# A nanobody against a bacterial antitoxin

Our target is a bacterial antitoxin: MVDVDLIKKKLVQLREYKKQINEFKNITLNQYTNDWKTQRTIERTLQIMVESCLDIANHIISDSSFRLPNNSADTFRILSENKILPNKLMNELIRMVQFRNFIVHNYERIDGSIVTNILKKKLIVFDKFSLQIIKYLKFK

We start from this nanobody: EVQLVESGGGLVQAGGSLRLSCVASGIIVENHPMAWYRQPPGNERDWVATIWGESTLYADSVKGRFTVSRDNAKNTLYLQMNSLEPEDTATYYCWDAWDNIWGQGTLVTVSS

Modelled complex:
């Protein structure tokens, strides 16, 4: 059975992370590139936000007895297969998983233009995810 | 105790407009995901729109015609319904996601 209180807690945390990261929405590439403390803060916060979405998705998959995911991106495919996420949002979340994997597994500095684009144009993805999950929880 | 009270329903001609209100007590609506649902006569309750913070989501059947909004000072949720069609005839309910609390509903009848 889906643990609604757990999912609620994670969605509230995700909203707070989004409010915090939104302070950097207008950061320039130069500002990002020249401040390692800001880089770490932004990268870690975005990573945690993506991981929160993955945690919620995996919880739903496990409690609903959906097929087992082959990898992290597949968690969102499973939610789309089960009509919890529309395809467009699924694809946007998969791109966020790819970004998170790059942060976790790369020794080289991440391309700052990717980060600044996410901050400026893509943070809405997390809001869309949250609203779709809330809609899903109403019915089961 | 959380209470939600809908108002603003009534009879309206097709093509018309109506604004529904949901006055909340016991919560701060800005902090909760809130939604409108509707129940057409003899049918199940259908989702209409959700609002949480600055983010909104709409059912395909109402996009471009309906707008959900919130007045934080009045602790009130609104549903602006434009270009109404007979298929929009339903009892409309306000819902507080975190507390799973429903209002009593307000009836909207759209005549042809």
């Amino acid at each position: 059975m889906v643990d609604v209180d757990l999912i609620k807690k994670k969605l509230v945390q995700l909203r707070e992370y989004k409010k915090q990261i939104n302070e950097f929405k207008n950061i320039t590439l130069n500002q990002y590139t020249n401040d390692w403390k800001t880089q770490r803060t932004i990268e870690r916060t975005l990573q945690i936000m993506v991981e929160s979405c993955l945690d919620i998705a995996n919880h739903i998959i496990s409690d609903s007895s959906f097929r087992l995911p082959n990898n992290s991106a597949d968690t969102f495919r499973i939610l789309s297969e089960n009509k919890i996420l529309p395809n467009k949002l699924m694809n946007e979340l998969i791109r966020m998983v790819q970004f998170r994997n790059f942060i976790v597994h790369n020794y080289e500095r991440i391309d700052g233009s990717i980060v600044t684009n996410i901050l400026k144009k893509k943070l809405i993805v997390f809001d869309k995810f949250s609203l779709q999950i809330i809609k899903y929880l109403k019915f089961k | 105790e959380v209470q939600l009270v809908e108002s603003g329903g009534g009879l309206v001609q097709a093509g018309g407009s109506l604004r529904l209100s949901c006055v909340a007590s016991g919560i701060i609506v800005e902090n909760h995901p809130m939604a409108w649902y509707r129940q057409p006569p003899g049918n199940e309750r259908d989702w209409v729109a959700t609002i949480w913070g600055e983010s909104t989501l709409y059912a395909d059947s109402v996009k471009g015609r309906f707008t959900v909004s919130r007045d934080n000072a009045k602790n009130t949720l609104y549903l602006q319904m434009n270009s109404l069609e007979p298929e929009d005839t339903a009892t409309y309910y306000c819902w507080d996601a975190w507390d799973n609390i429903w209002g009593q509903g307000t009836l909207v009848t759209v005549s042809s």

Every structure and outcome here comes from computer prediction, with nothing measured at the bench.

## CDR2 and its neighbors

We begin with Gly53 to Ala in the binder's CDR2, numbering sequentially along each chain. The glycine only grazes target Arg15. The substitution is computed to be unfavorable, so the starting design remains our parent, the best design so far. Ala53 does rest against Arg15, and new backbone hydrogen bonds reach target Arg15 and Asp127, but binder Trp98 loses target Leu11. That loss may outweigh the gains.

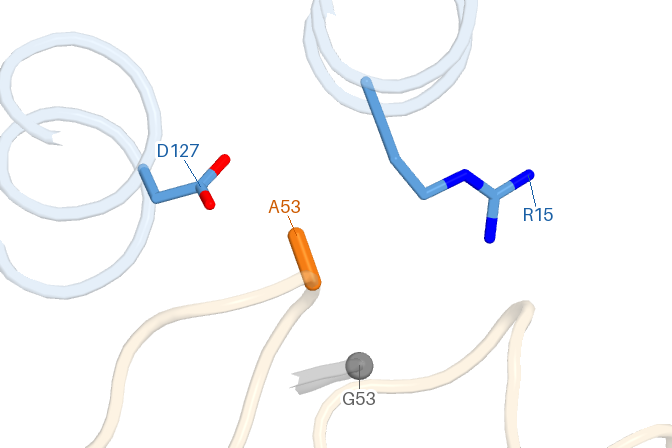
Gly53 to Ala near target Arg15 and Asp127, with the old side chain in gray, the new one in orange and target residues in blue. In every panel, a dashed line is a polar contact in that particular model; the text counts only contacts that most of the models share.

Next we pair Trp52 to Tyr with Trp98 to Phe, in CDR3. Both tryptophans lie against target Leu11, Val12 and Ile134, with Trp52 also reaching Arg15 and Ser130, and Trp98 reaching Lys8. This is a far poorer predicted binder. Tyr52 picks up target Leu131 but gives up Leu11, Val12 and Ile134, while Phe98 keeps only Leu11 and Val12. The smaller rings probably cannot span this hydrophobic patch, though we cannot say which costs more.

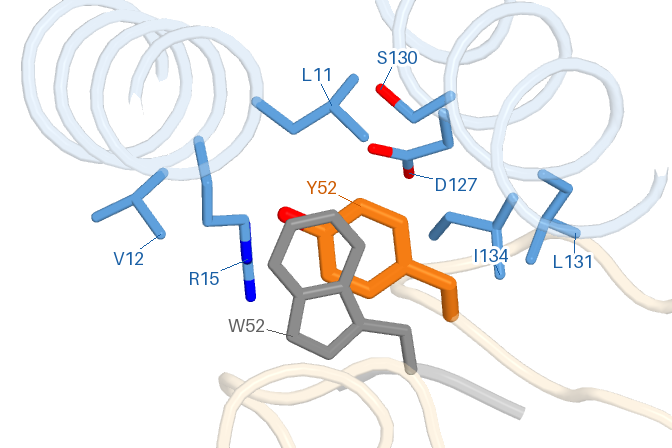
Trp52 to Tyr among target Leu11, Val12, Arg15, Ser130, Leu131 and Ile134.

Now take Ser55 to Ala. The serine hydrogen-bonds to target Asp127 and touches Leu131. The prediction is essentially unchanged, and we keep the serine. The nanobody shifts, setting Ala55 against target Asp127, Lys128 and Leu131. Binder Glu54 gains a salt bridge to target Lys18, while contacts with target Leu11 and Lys138 are lost, so the changes plausibly cancel.

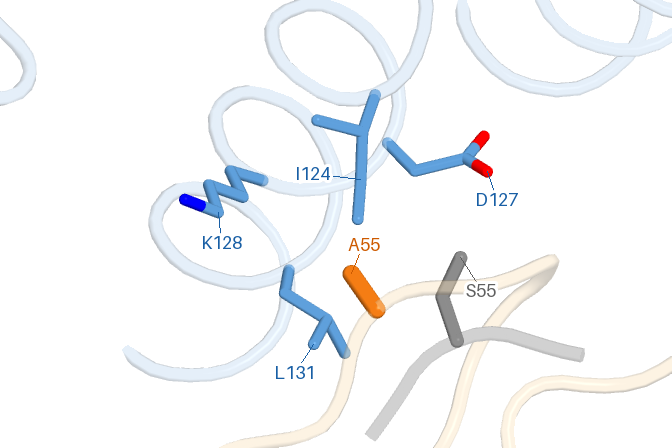
Ser55 to Ala beside target Ile124, Asp127, Lys128 and Leu131.

In CDR1 we try Asn31 to Asp, where the asparagine just brushes target Arg15. The substitution is computed to be neutral, and the parent stays. You might expect a negative charge to pair with that arginine, but Asp31 also barely reaches it, which may be why nothing is gained.

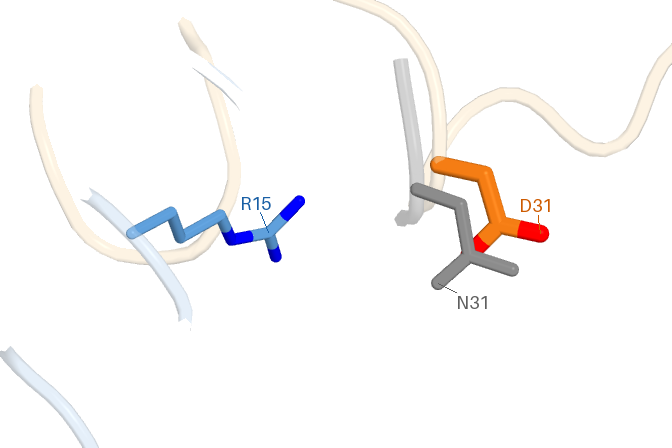
Asn31 to Asp near target Arg15.

The next step combines Ser55 to Ile with Asn100 to Trp. Ser55 has its hydrogen bond to target Asp127, whereas Asn100, in CDR3, has no consistent partner. The pair is predicted to destabilize the complex severely. The nanobody can no longer be placed reliably, so we have no new contacts to read. Added bulk at either position could be responsible.

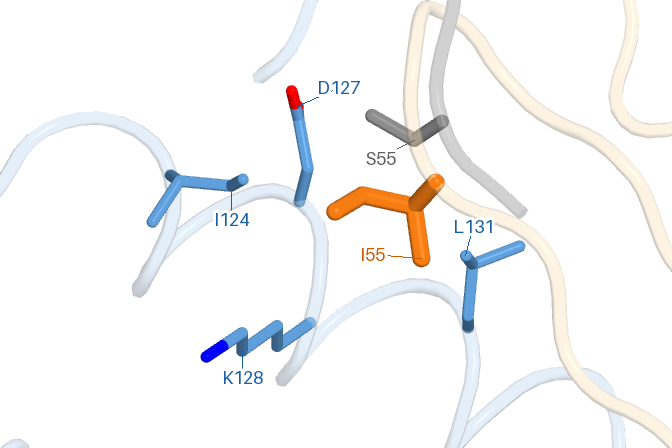
Ser55 to Ile with target Ile124, Asp127, Lys128 and Leu131.

## Around target Ile134 and Asp127

We return to Gly53 to Ala, this time with Ala97 to Gln. Gly53 is at the fringe of target Arg15, and Ala97 scarcely meets target Ile134. Together they are computed to be favorable, and this becomes the parent.

Gln97 hydrogen-bonds to the backbone of Ile134, and Ala53 sits against target Arg15 and Asp127. CDR1 joins in: binder Asn31 and the Glu30 backbone hydrogen-bond to Arg15, and Glu30 forms a salt bridge with target Lys19. Some packing on target Leu11, Lys135 and Lys138 is lost. Since Ala53 alone is unfavorable, the glutamine appears to make the difference, perhaps by anchoring CDR3, although we have not seen it without Ala53.

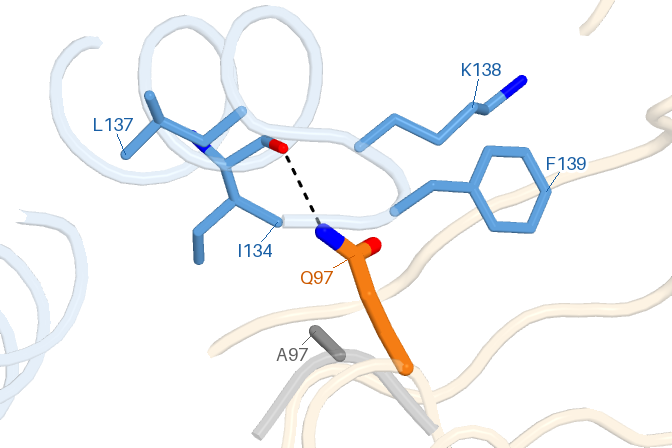
Ala97 to Gln beside target Ile134, Leu137, Lys138 and Phe139.

On this parent we make Asn100 to Trp by itself. The asparagine now lightly brushes target Phe139. The result is a much poorer predicted binder, and we discard it. Trp100 only skims target Lys138, which binder Gln97 now also touches. The large ring seems to find no pocket, but the contacts do not explain so steep a drop.

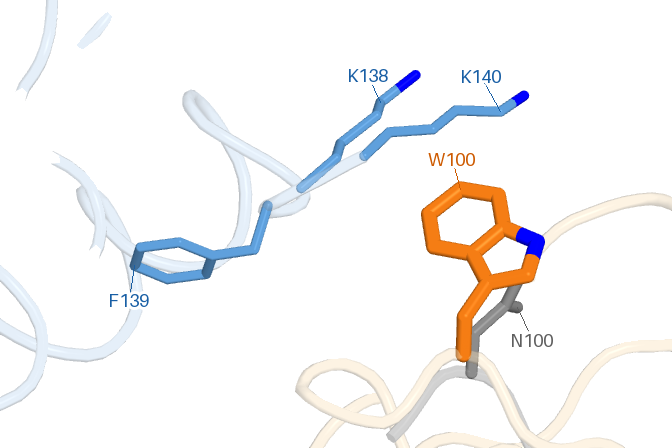
Asn100 to Trp near target Lys138, Phe139 and Lys140.

Let us also revisit Ser55 to Ala. In the current parent, the serine lies against target Asp127 and Lys128. The substitution is predicted to stabilize the complex, and we carry it forward. Ala55 keeps those neighbors and adds target Leu131. Notice that the serine in this parent has no hydrogen bond to give up, which may be why a previously neutral substitution now helps.

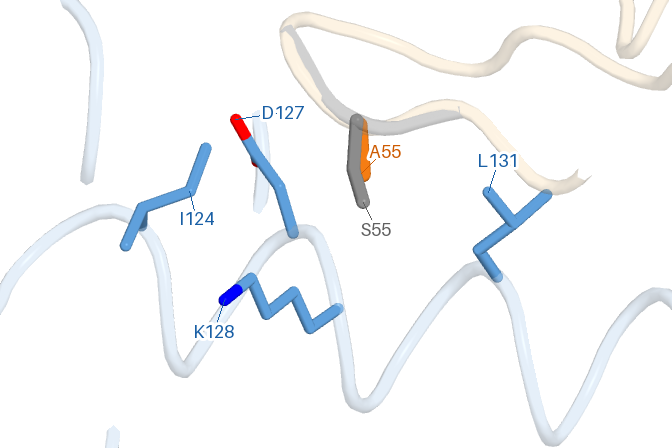
Ser55 to Ala next to target Asp127, Lys128 and Leu131.

## The margins of CDR1 and CDR3

Here we combine His32 to Tyr with Asp99 to Asn. Neither original residue has a steady contact with the target. We get a better predicted binder and adopt it as the parent. The new residues make no steady contact either, but binder Trp98 gains packing against target Ile134. The effect may be indirect, through the shape of the loops, and we cannot assign it to either substitution.

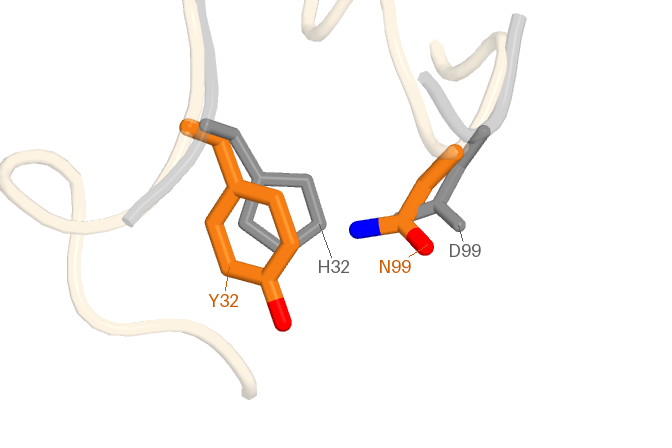
His32 to Tyr and Asp99 to Asn, with no target residue close enough to draw.

## The surface around target Leu131

Now we make Thr50 to Ile and Ala55 to Lys. Both original residues touch target Leu131, and Ala55 also meets Asp127 and Lys128. The pair is computed to be strongly unfavorable. The new side chains keep the same neighbors, while binder Trp52 trades target Ser130 for Leu131. That alone explains little. Crowding is possible, as is repulsion between Lys55 and target Lys128.

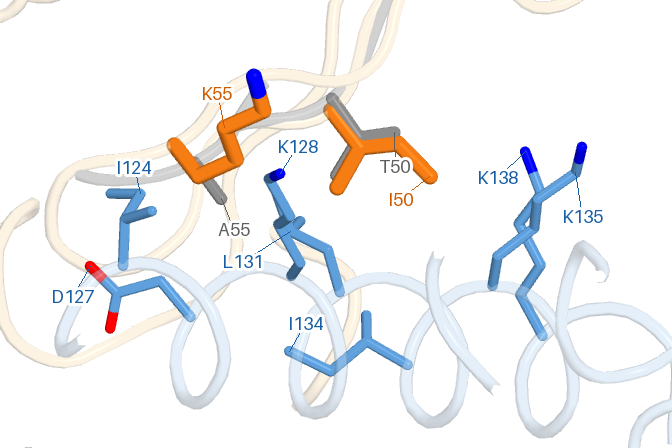
Thr50 to Ile and Ala55 to Lys, with target Asp127, Lys128, Leu131 and Ile134.

From the same parent we try Ala55 to Pro with Leu57 to Met. Ala55 sits on target Asp127, Lys128 and Leu131, and Leu57 on Leu131 and Lys135. This step is predicted to destabilize the complex greatly, and no trustworthy binding geometry emerges. Proline may distort the CDR2 backbone, though the more flexible methionine could also contribute.

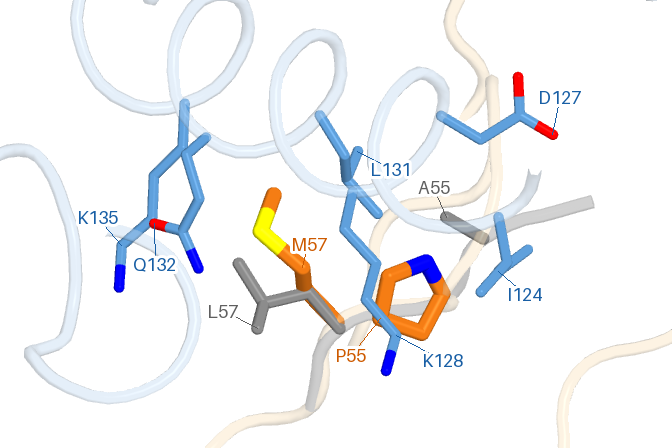
Ala55 to Pro and Leu57 to Met, laid onto the earlier design's pose near target Asp127, Lys128, Leu131 and Lys135.

Then come Asn31 to Asp and Ala55 to Arg. Asn31 hydrogen-bonds to target Arg15, and Ala55 has the neighbors we just saw. The variant is a far poorer predicted binder, with an uncertain position on the target, so the parent stands. Arginine may be too large at position 55. But be careful about excusing Asp31, because its earlier neutral result comes from a parent without that hydrogen bond.

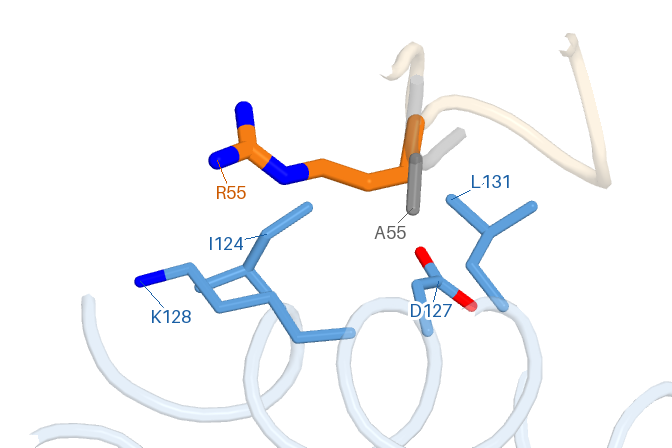
Ala55 to Arg beside target Ile124, Asp127, Lys128 and Leu131.

## CDR1 and CDR3 along the target helices

Consider Glu30 to Asp with Tyr32 to Phe. Glu30 holds target Arg15 through a backbone hydrogen bond and Lys19 through a salt bridge, while Tyr32 has no regular partner. Predicted binding stays about level, and we retain the parent. The shorter Asp30 keeps the backbone bond and moves its salt bridge to Arg15. Binder Asn31 loses its bond to that arginine, and Trp52 loses target Val12. It looks like a roughly even exchange.

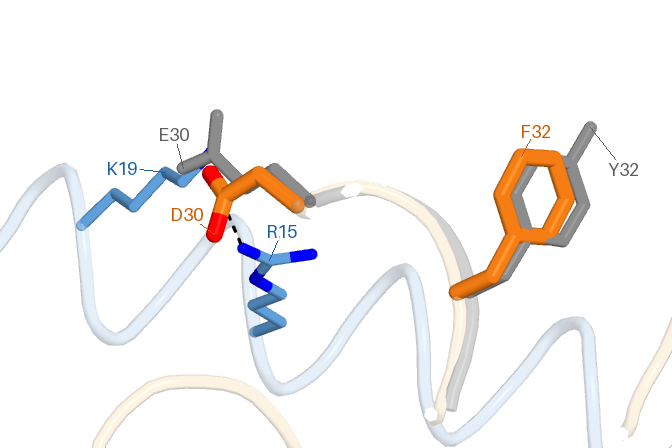
Glu30 to Asp and Tyr32 to Phe, with target Arg15 and Lys19.

We next pair Tyr32 to Phe with Gln97 to Arg. Tyr32 makes no steady contact, while Gln97 bonds to the backbone of target Ile134 and leans on Lys138. This is computed to be unfavorable, and we set it aside. Phe32 remains unengaged, and Arg97 touches Ile134 and Lys138 without the hydrogen bond. That missing bond, or a positive charge beside Lys138, is a likely cause, although the arginine is not tested alone.

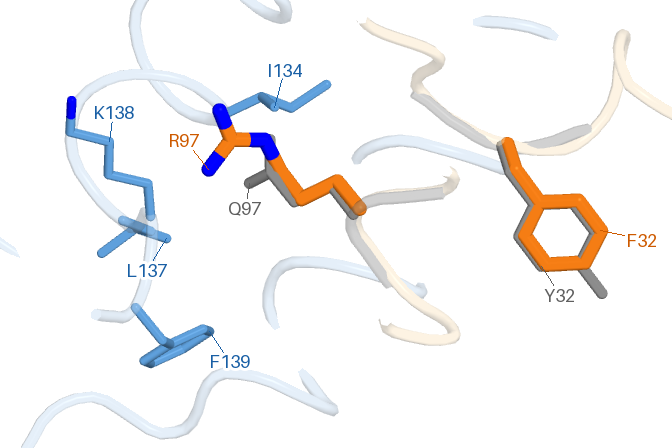
Gln97 to Arg and Tyr32 to Phe, with target Ile134, Leu137, Lys138 and Phe139.

Now take Glu30 to Phe with Trp98 to Lys. Glu30 engages target Arg15 and Lys19, and Trp98 covers target Lys8, Leu11, Val12 and Ile134. The pair is predicted to destabilize the complex sharply, leaving no dependable structure to inspect. Removing a salt bridge and putting a charge on a hydrophobic patch could each do harm.

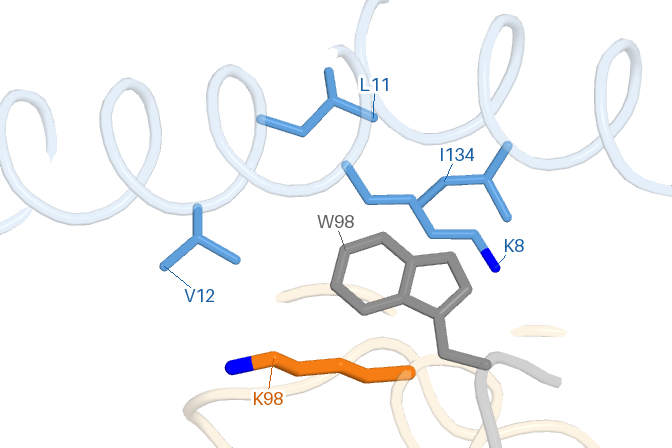
Trp98 to Lys among target Lys8, Leu11, Val12 and Ile134.

## The interface as a whole

The best design carries Gly53 to Ala, Ala97 to Gln, Ser55 to Ala, His32 to Tyr and Asp99 to Asn. It is a far better predicted binder than the start, with a confidently modelled interface.

Here is its sequence: EVQLVESGGGLVQAGGSLRLSCVASGIIVENYPMAWYRQPPGNERDWVATIWAEATLYADSVKGRFTVSRDNAKNTLYLQMNSLEPEDTATYYCWDQWNNIWGQGTLVTVSS

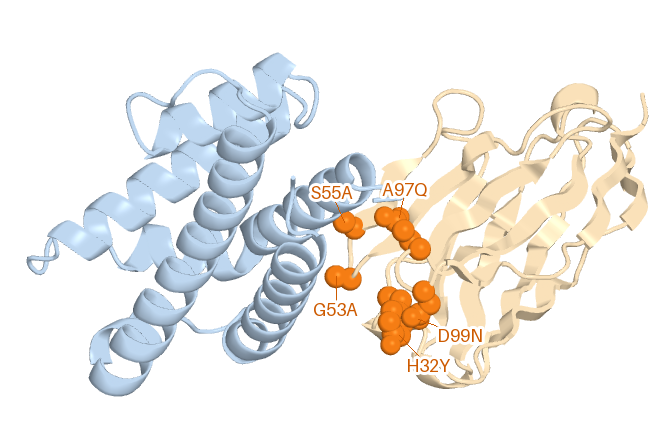
The final complex, with the target in pale blue, the binder in pale orange and side chains that differ from the start as orange spheres.

So what does this target want? The predictions favor large aromatic side chains, binder Trp52 and Trp98, over target Leu11, Val12 and Ile134. Around that core they favor an acidic residue at binder position 30 facing target Arg15 and Lys19, and a glutamine at 97 that can bond to the target backbone. At 55 they favor a small side chain, preferably alanine once Ala53 and Gln97 are present.

The designs to avoid, by these predictions, shrink both core tryptophans or put tryptophan at 100. Arginine at 97, Phe30 with Lys98, and bulky, positive or proline residues at 55 also look risky, though each is seen only alongside another substitution.